The target was a transcriptional regulator, or possibly one domain of it.

Target sequence: MEKEEGFILSNKFRKAVFLEVAAGGKYVNEIAKKHHLFPKMVENAVADLKENGIIKDDGGLELTDTGKKIFTKLKGSDII

Starting antibody Fv, with its heavy and light chains each numbered sequentially: VH: QVQLQESGPGLVAPSQSLSITCTVSGFSLTSYAVNWVRQPPGKGLEWLGMIEEDGDTYYNSALKSRLSISKDNSKSQVFLKMNSLHTDDTARYYCARKKDNGLDYWGQGTTVTVSS VL: DIVLTQSPASLSASVGETVTITCRASGNIYVLLAWYQQKQGKSPQLLVYYASKLADGVPSRFSGSGSGTQYSLKINSLQPDDFGSYYCQHNNYESSTFGGGTKLEIK

Modelled complex:
């Protein structure tokens, strides 16, 4: 799980997407607008996080069980 | 065929400004962040800063007040500017591409000497 | 700011030996540690990223390990081409720092 934590923290787009999905964000265009990010970079980050089992798209973006564990651990460490 | 190449002034006087251009090929500046690193003669590597795919910049906190990084995506060029030069700024200056958490391709570097 | 303490600063070893270089971080860096080799007069070359993943073309006699604040680079069966300087680097989405380096010399 430390490797997944590092993966999120190594890229600002992955970090932004991860935190927004954890906060209930569902859609790429809304995440991109809120963070003033290019939609393509948000799309790439979503793809990366899905491929690594951190988020899923089930009628909108949400954390997987692995993603929820990572969020709890990072929040407990004050890194987010 | 990823390549990066630095071009700088060589010799610069103290108190003046340094400008270095990094020209890249084989990748897009909208797809990868580029980092600047320097190495004084006989010493270790020092991170200076980076410019992200979207143009956001981050700097070494000790040098931030003197550094500016910018880029021109259409020309495949990244620019480093450092103001108020000291003789301690004498170093070889590198640009490097960031992939994951590593700098996977480096330029050959350009030597800048700060001397009267 | 993260500070990386790299040790030893210099090391002498013979061809065929195994050596280990360490890098200690002042705080948790979540395996965001890379290792570089720099030969005299050349640019650094990436060896390891994410603490343990080998970069393309790097021989398997190089290995990285560690977690939290403690990391190491191991070089098995040293070859003549392995002598030079080694640096660790922490690199995340907004900041980076290098360790002080280790000069690996022929005994």

Nothing here rests on a binding measurement, and every structure and effect is a computed prediction.

## Step 1: Heavy E53Q

The substitution E53Q, in heavy CDR-H2, was predicted to strengthen binding. Glu53 had rested against the target's Phe13 and Met41, and Gln53 kept both contacts. Glutamine has nearly the shape of glutamate without its charge, so it probably sat more comfortably beside these nonpolar side chains. This variant became the working design.

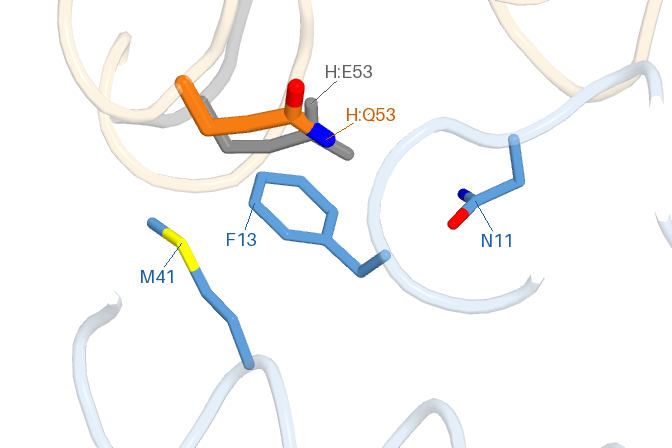
Heavy E53Q near target Asn11, Phe13 and Met41, with the old side chain in gray, the new one in orange and target residues in blue. These views use one predicted model apiece and draw its polar contacts as dashes; only those that persist from model to model count as bonds in the text.

## Step 2: Light I29L

Light I29L, in CDR-L1, left predicted binding essentially unchanged. Neither isoleucine nor leucine made steady contact with the target, so exchanging these similar hydrophobic residues had little to act on. Ile29 stayed.

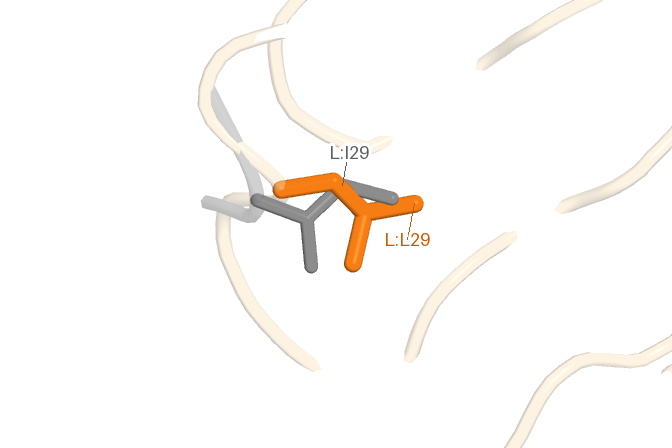
Light I29L, with no target residue close enough to be drawn.

## Step 3: Light V31W

Placing tryptophan in CDR-L1 with light V31W was predicted to weaken binding greatly. Val31 had lain against the target's helical residues Glu2 and Lys3, whereas the variant could not be placed on the target with confidence. The large indole ring may have needed more room than this site offered. Valine was retained.

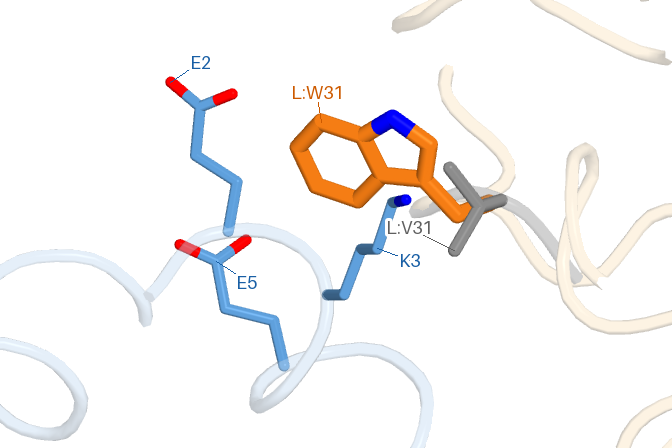
Light V31W beside target Glu2, Lys3 and Glu5.

## Step 4: Heavy D56N

Heavy D56N, in CDR-H2, sharply weakened predicted binding. Asp56 had formed a salt bridge with the target's Lys12, and with asparagine no reliable complex emerged. Because the two side chains are almost the same size, the lost charge was the likely cause. Unlike the charge removed in step 1, this one had a positive partner, and it was kept.

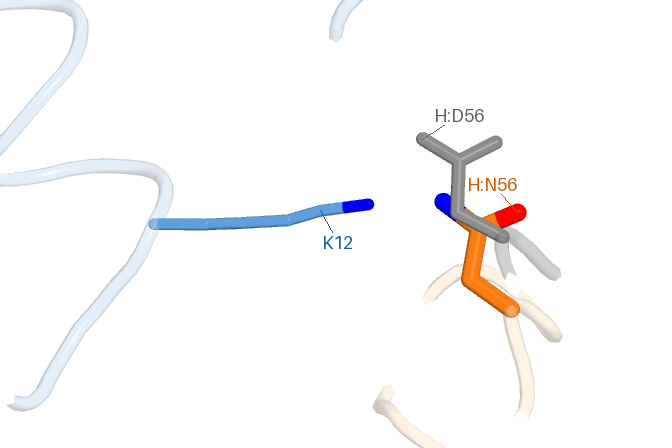
Heavy D56N beside target Lys12.

## Step 5: Heavy K98M

For heavy K98M, in CDR-H3, the prediction was much weaker binding. Lys98 had donated a hydrogen bond to the backbone of the target's Ser10. Methionine offers similar length but no amino group, which may explain why the variant's binding arrangement was left uncertain. The working design kept lysine.

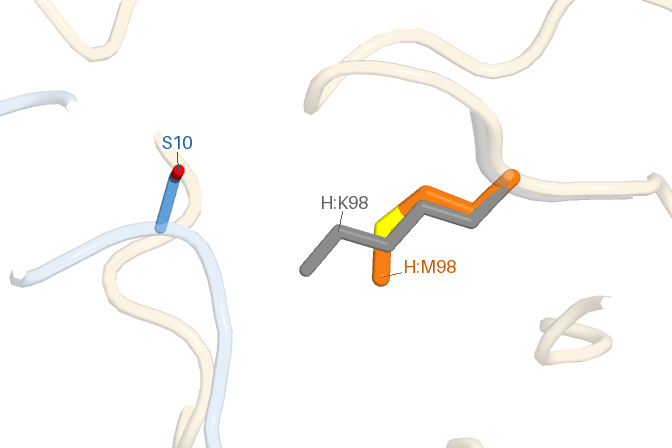
Heavy K98M near target Ser10, with the variant laid onto the earlier design's pose.

## Step 6: Heavy D54W

Heavy D54W, in CDR-H2, was predicted to weaken binding severely. Asp54 had made a second salt bridge to the target's Lys12 while touching Phe13. Tryptophan removed the charge and added bulk, and either change could have been responsible for the absence of a dependable model of the complex. The substitution was dropped.

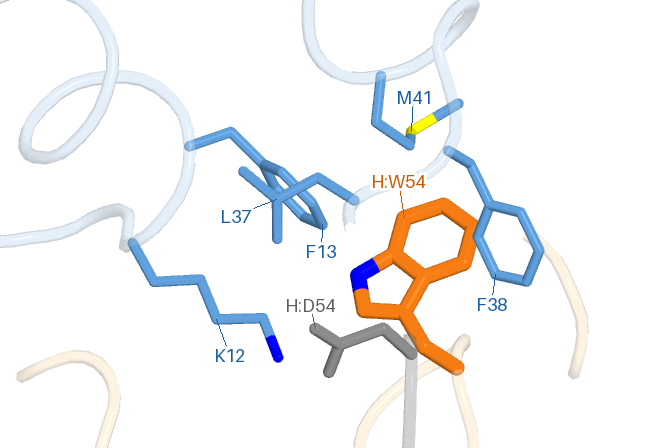
Heavy D54W among target Lys12, Phe13, Leu37, Phe38 and Met41.

## Step 7: Heavy D54F

With heavy D54F, predicted binding was also far weaker. Phenylalanine could no more pair with the target's Lys12 than tryptophan could, and again no convincing bound structure was found. Hydrophobic neighbors such as Phe13 apparently did not make an aromatic ring a fair trade for the salt bridge. Asp54 remained.

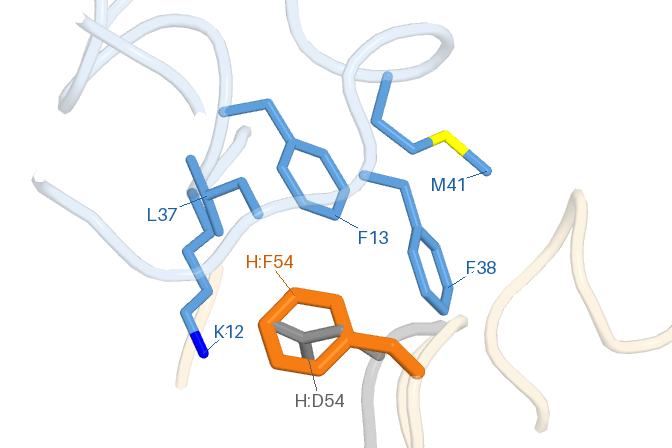
Heavy D54F among target Lys12, Phe13, Leu37, Phe38 and Met41.

## Step 8: Light Y30F

Light Y30F, in CDR-L1, made no appreciable difference to predicted binding. Phe30 covered the same target residues as Tyr30: Glu2, Glu5, Leu9, Leu74 and Ile79. This suggested that the ring did the work and the hydroxyl added little. With nothing gained, tyrosine stayed.

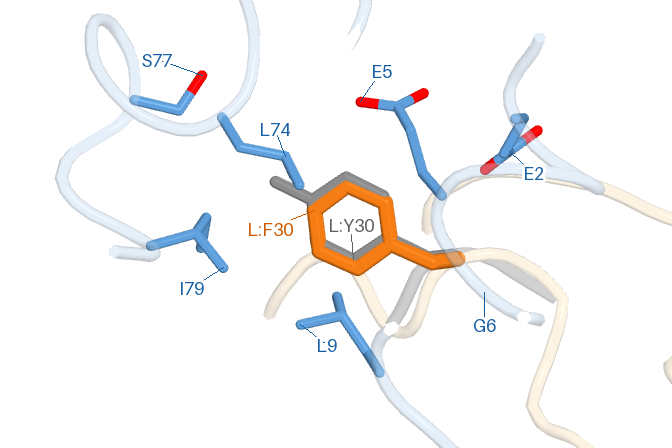
Light Y30F against target Glu2, Glu5, Leu9, Leu74 and Ile79.

## Step 9: Light L32Y

A large loss of binding was predicted for light L32Y, also in CDR-L1. Leu32 had nestled against the target's Gly6, Leu9 and Ser10, but the tyrosine variant had no well-defined position on the target. Glycine lets a partner approach a helix closely, and the longer, rigid tyrosine may not have fitted so tight a space. Leucine was kept.

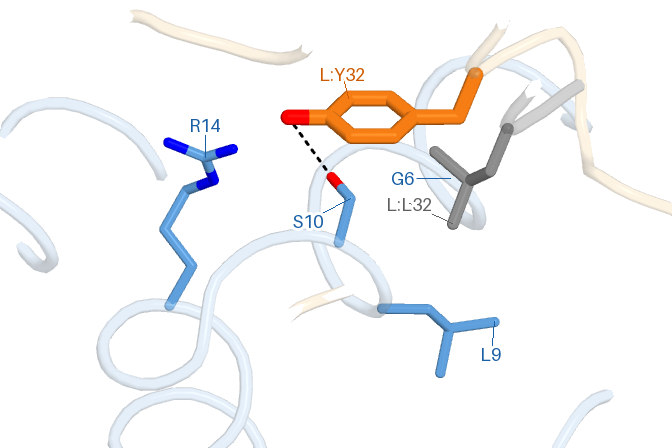
Light L32Y facing target Gly6, Leu9, Ser10 and Arg14.

## Step 10: Light N92Y

Light N92Y, in CDR-L3, was predicted to weaken binding. Asn92 had only grazed the target's Leu9 and Ser10, and Tyr92 made similarly faint contact with Leu9 and Ile79. Meanwhile, neighboring light Tyr93 lost its backbone-to-backbone hydrogen bond with Leu9. The added bulk may have shifted the loop without supplying useful packing, and it was not carried forward.

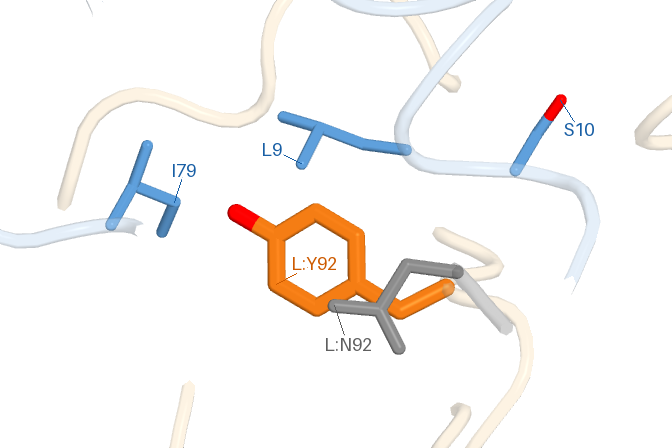
Light N92Y near target Leu9, Ser10 and Ile79.

## Step 11: Light Y50D

Predicted binding weakened with light Y50D, in CDR-L2. Tyr50 had touched and hydrogen-bonded to the target's Ser10, whereas the shorter aspartate made no lasting contact. The heavy chain suffered too: Glu52 lost its packing on Lys12, Asp54 its packing on Phe13, and Lys98 its hydrogen bond to the Ser10 backbone. Tyr50 therefore seemed to help seat the whole Fv, and it was retained.

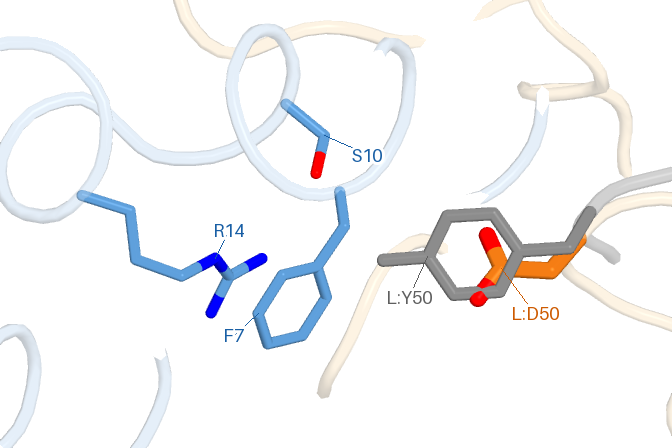
Light Y50D near target Phe7, Ser10 and Arg14.

## Step 12: Light Y93S

Light Y93S, in CDR-L3, was predicted to strengthen binding. Tyr93 had lain against the target's Asn11, Lys12 and Lys15, with a hydrogen bond from its backbone to that of Leu9. Ser93 gave up the Lys15 contact, kept the others and added a second hydrogen bond to the Leu9 backbone. Its short side chain probably placed a hydroxyl where tyrosine's could not go. The substitution joined heavy E53Q in the working design.

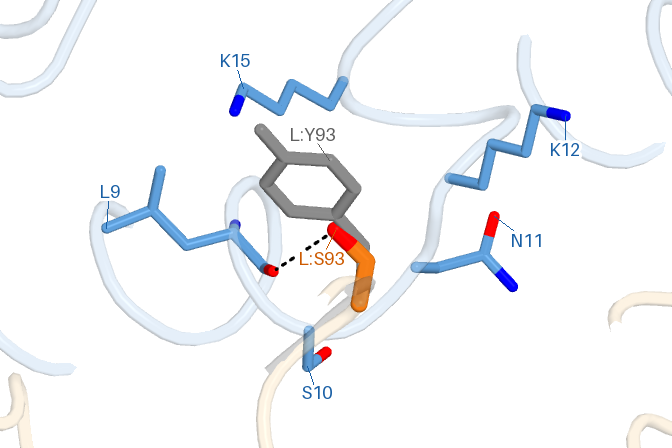
Light Y93S beside target Leu9, Ser10, Asn11, Lys12 and Lys15.

## Step 13: Heavy E52W

Introducing heavy E52W into CDR-H2 strengthened predicted binding. Glu52 had touched the target's Lys12 without forming a salt bridge. Trp52 lay against both Lys12 and the loop residue Asn11, and heavy Asp54 gained contacts with Leu37 and Met41. The broad ring plausibly covered the lysine's hydrocarbon stem better, while Asp54 and Asp56 still met its charge. Trp52 entered the working design.

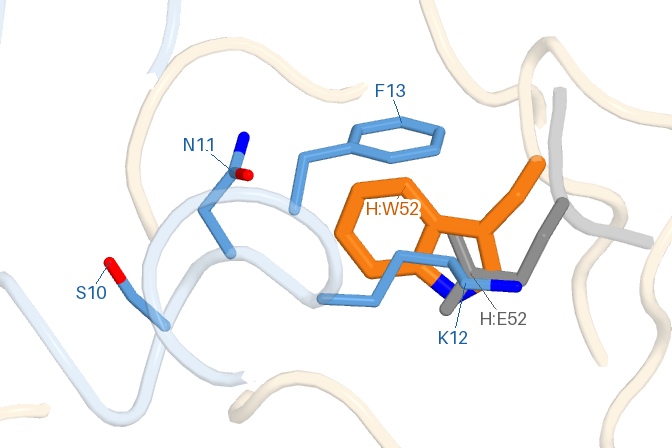
Heavy E52W beside target Ser10, Asn11, Lys12 and Phe13.

## Step 14: Heavy T30L

Heavy T30L, in CDR-H1, was predicted to leave binding about the same. Thr30 had brushed the target's Met41, and Leu30 brushed both Met41 and Phe38. Such glancing contact probably buried too little surface to reward a more hydrophobic residue, so threonine stayed.

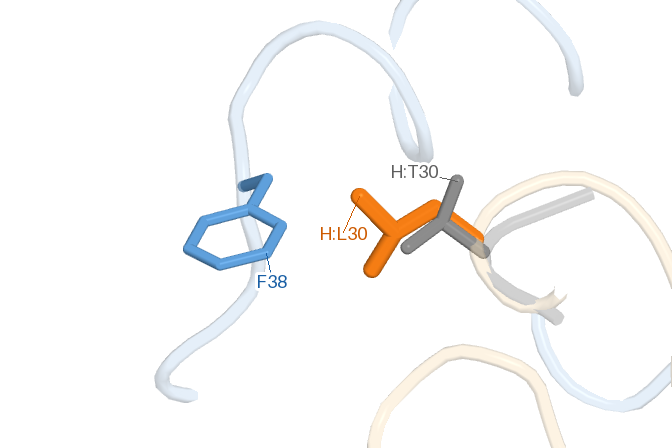
Heavy T30L near target Phe38.

## Step 15: Light Y30E

Light Y30E was predicted to weaken binding drastically. Of the tyrosine's contacts, Glu30 kept the packing on the target's Leu9 and Ile79, lost that on Glu2 and Leu74, and brought a negative charge close to Glu5. Heavy Asp54 also lost packing on Lys12 and Leu37, as did light Val31 on Lys3.

A new salt bridge from heavy Asp100 to the target's Arg14 and a contact from light Tyr50 to Gly6 did not compensate. Since phenylalanine had been tolerated here, the missing ring and the charge repulsion were the likely causes. Tyr30 remained.

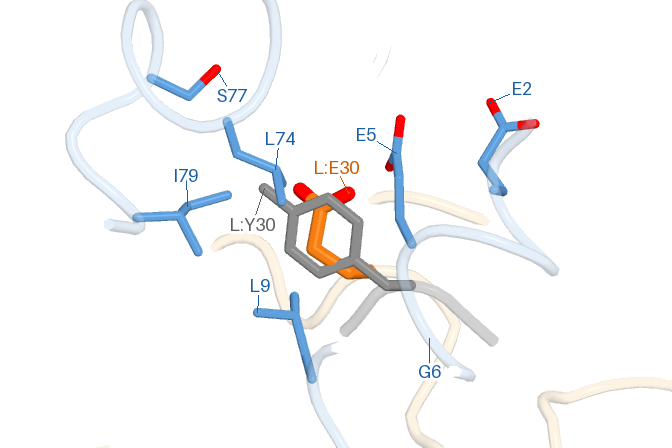
Light Y30E against target Glu2, Glu5, Leu9, Leu74 and Ile79.

## Step 16: Light S93T

Weaker binding was predicted for light S93T. Thr93 preserved the backbone-to-backbone bond with the target's Leu9 and touched Lys15 as well as Asn11 and Lys12. However, serine's second hydrogen bond to Leu9 disappeared, along with a salt bridge from light Glu94 to Lys15. The extra methyl group may have turned the hydroxyl away and disturbed its neighbor. Serine was kept.

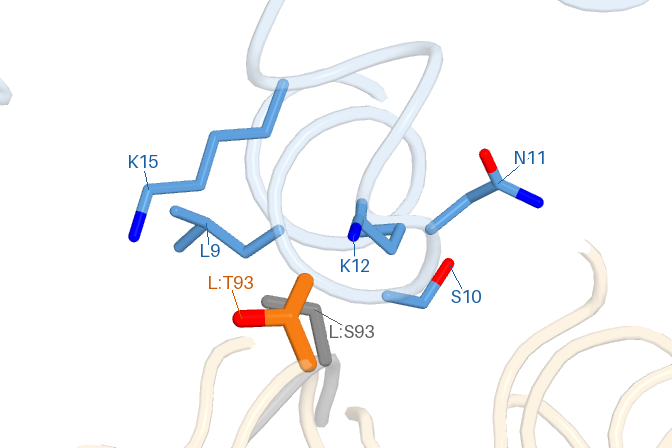
Light S93T beside target Leu9, Ser10, Asn11, Lys12 and Lys15.

## Step 17: Heavy D54E

Heavy D54E had little effect on predicted binding. Glu54 preserved the salt bridge with the target's Lys12 and the packing on Lys12, Phe13 and Leu37, while trading Met41 for Phe38. Heavy Thr30 and Gln53 also gained contact with Phe38, and Trp52 with Phe13, without a net benefit. Set beside the aromatic substitutions, this suggested that the charge mattered more than its exact reach. Asp54 stayed.

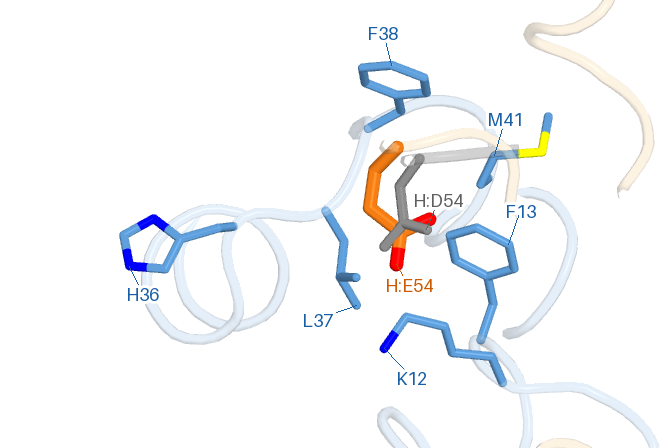
Heavy D54E among target Lys12, Phe13, Leu37, Phe38 and Met41.

## The final design and what the predictions favored

The best design was the one reached in step 13, carrying heavy E53Q, heavy E52W and light Y93S. It was predicted to bind far more strongly than the starting antibody, and its interface was modelled with confidence.

Final sequence: VH: QVQLQESGPGLVAPSQSLSITCTVSGFSLTSYAVNWVRQPPGKGLEWLGMIWQDGDTYYNSALKSRLSISKDNSKSQVFLKMNSLHTDDTARYYCARKKDNGLDYWGQGTTVTVSS VL: DIVLTQSPASLSASVGETVTITCRASGNIYVLLAWYQQKQGKSPQLLVYYASKLADGVPSRFSGSGSGTQYSLKINSLQPDDFGSYYCQHNNSESSTFGGGTKLEIK

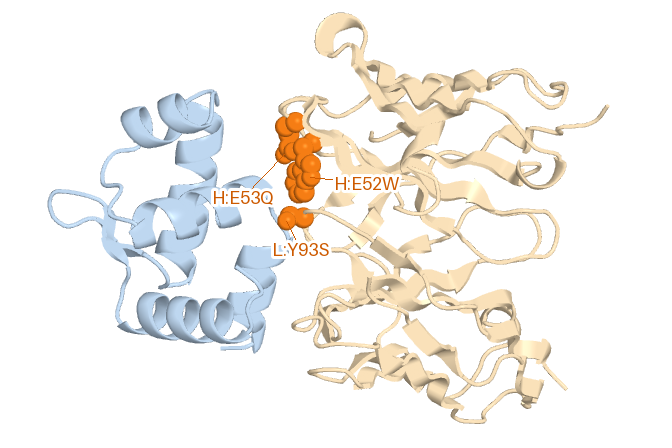
The whole final complex, with the target in pale blue, the binder in pale orange and the side chains that differ from the start as orange spheres.

On the heavy chain, the predictions favored surrounding the target's Lys12 with acidic residues at 54 and 56 and a broad ring at 52, while a neutral glutamine at 53 met Phe13. Lysine was preferred to methionine at 98, although its hydrogen bond was not among the final contacts.

On the light chain, they favored an aromatic ring at 30 over the target's Leu9, Leu74 and Ile79, with the compact hydrophobic Val31 and Leu32 along the N-terminal helix. Tyrosine at 50 supplied a hydrogen bond to Ser10, and serine at 93 bonded to the Leu9 backbone. Light Glu94 paired with Lys15, and the backbone of framework Gly68 bonded to Glu2.

The changes to avoid, by these predictions, were removing either acidic partner of Lys12, placing a negative charge near the target's Glu5, putting large rings at light 31, 32 or 92, shortening light Tyr50 to aspartate, and branching the side chain at light 93.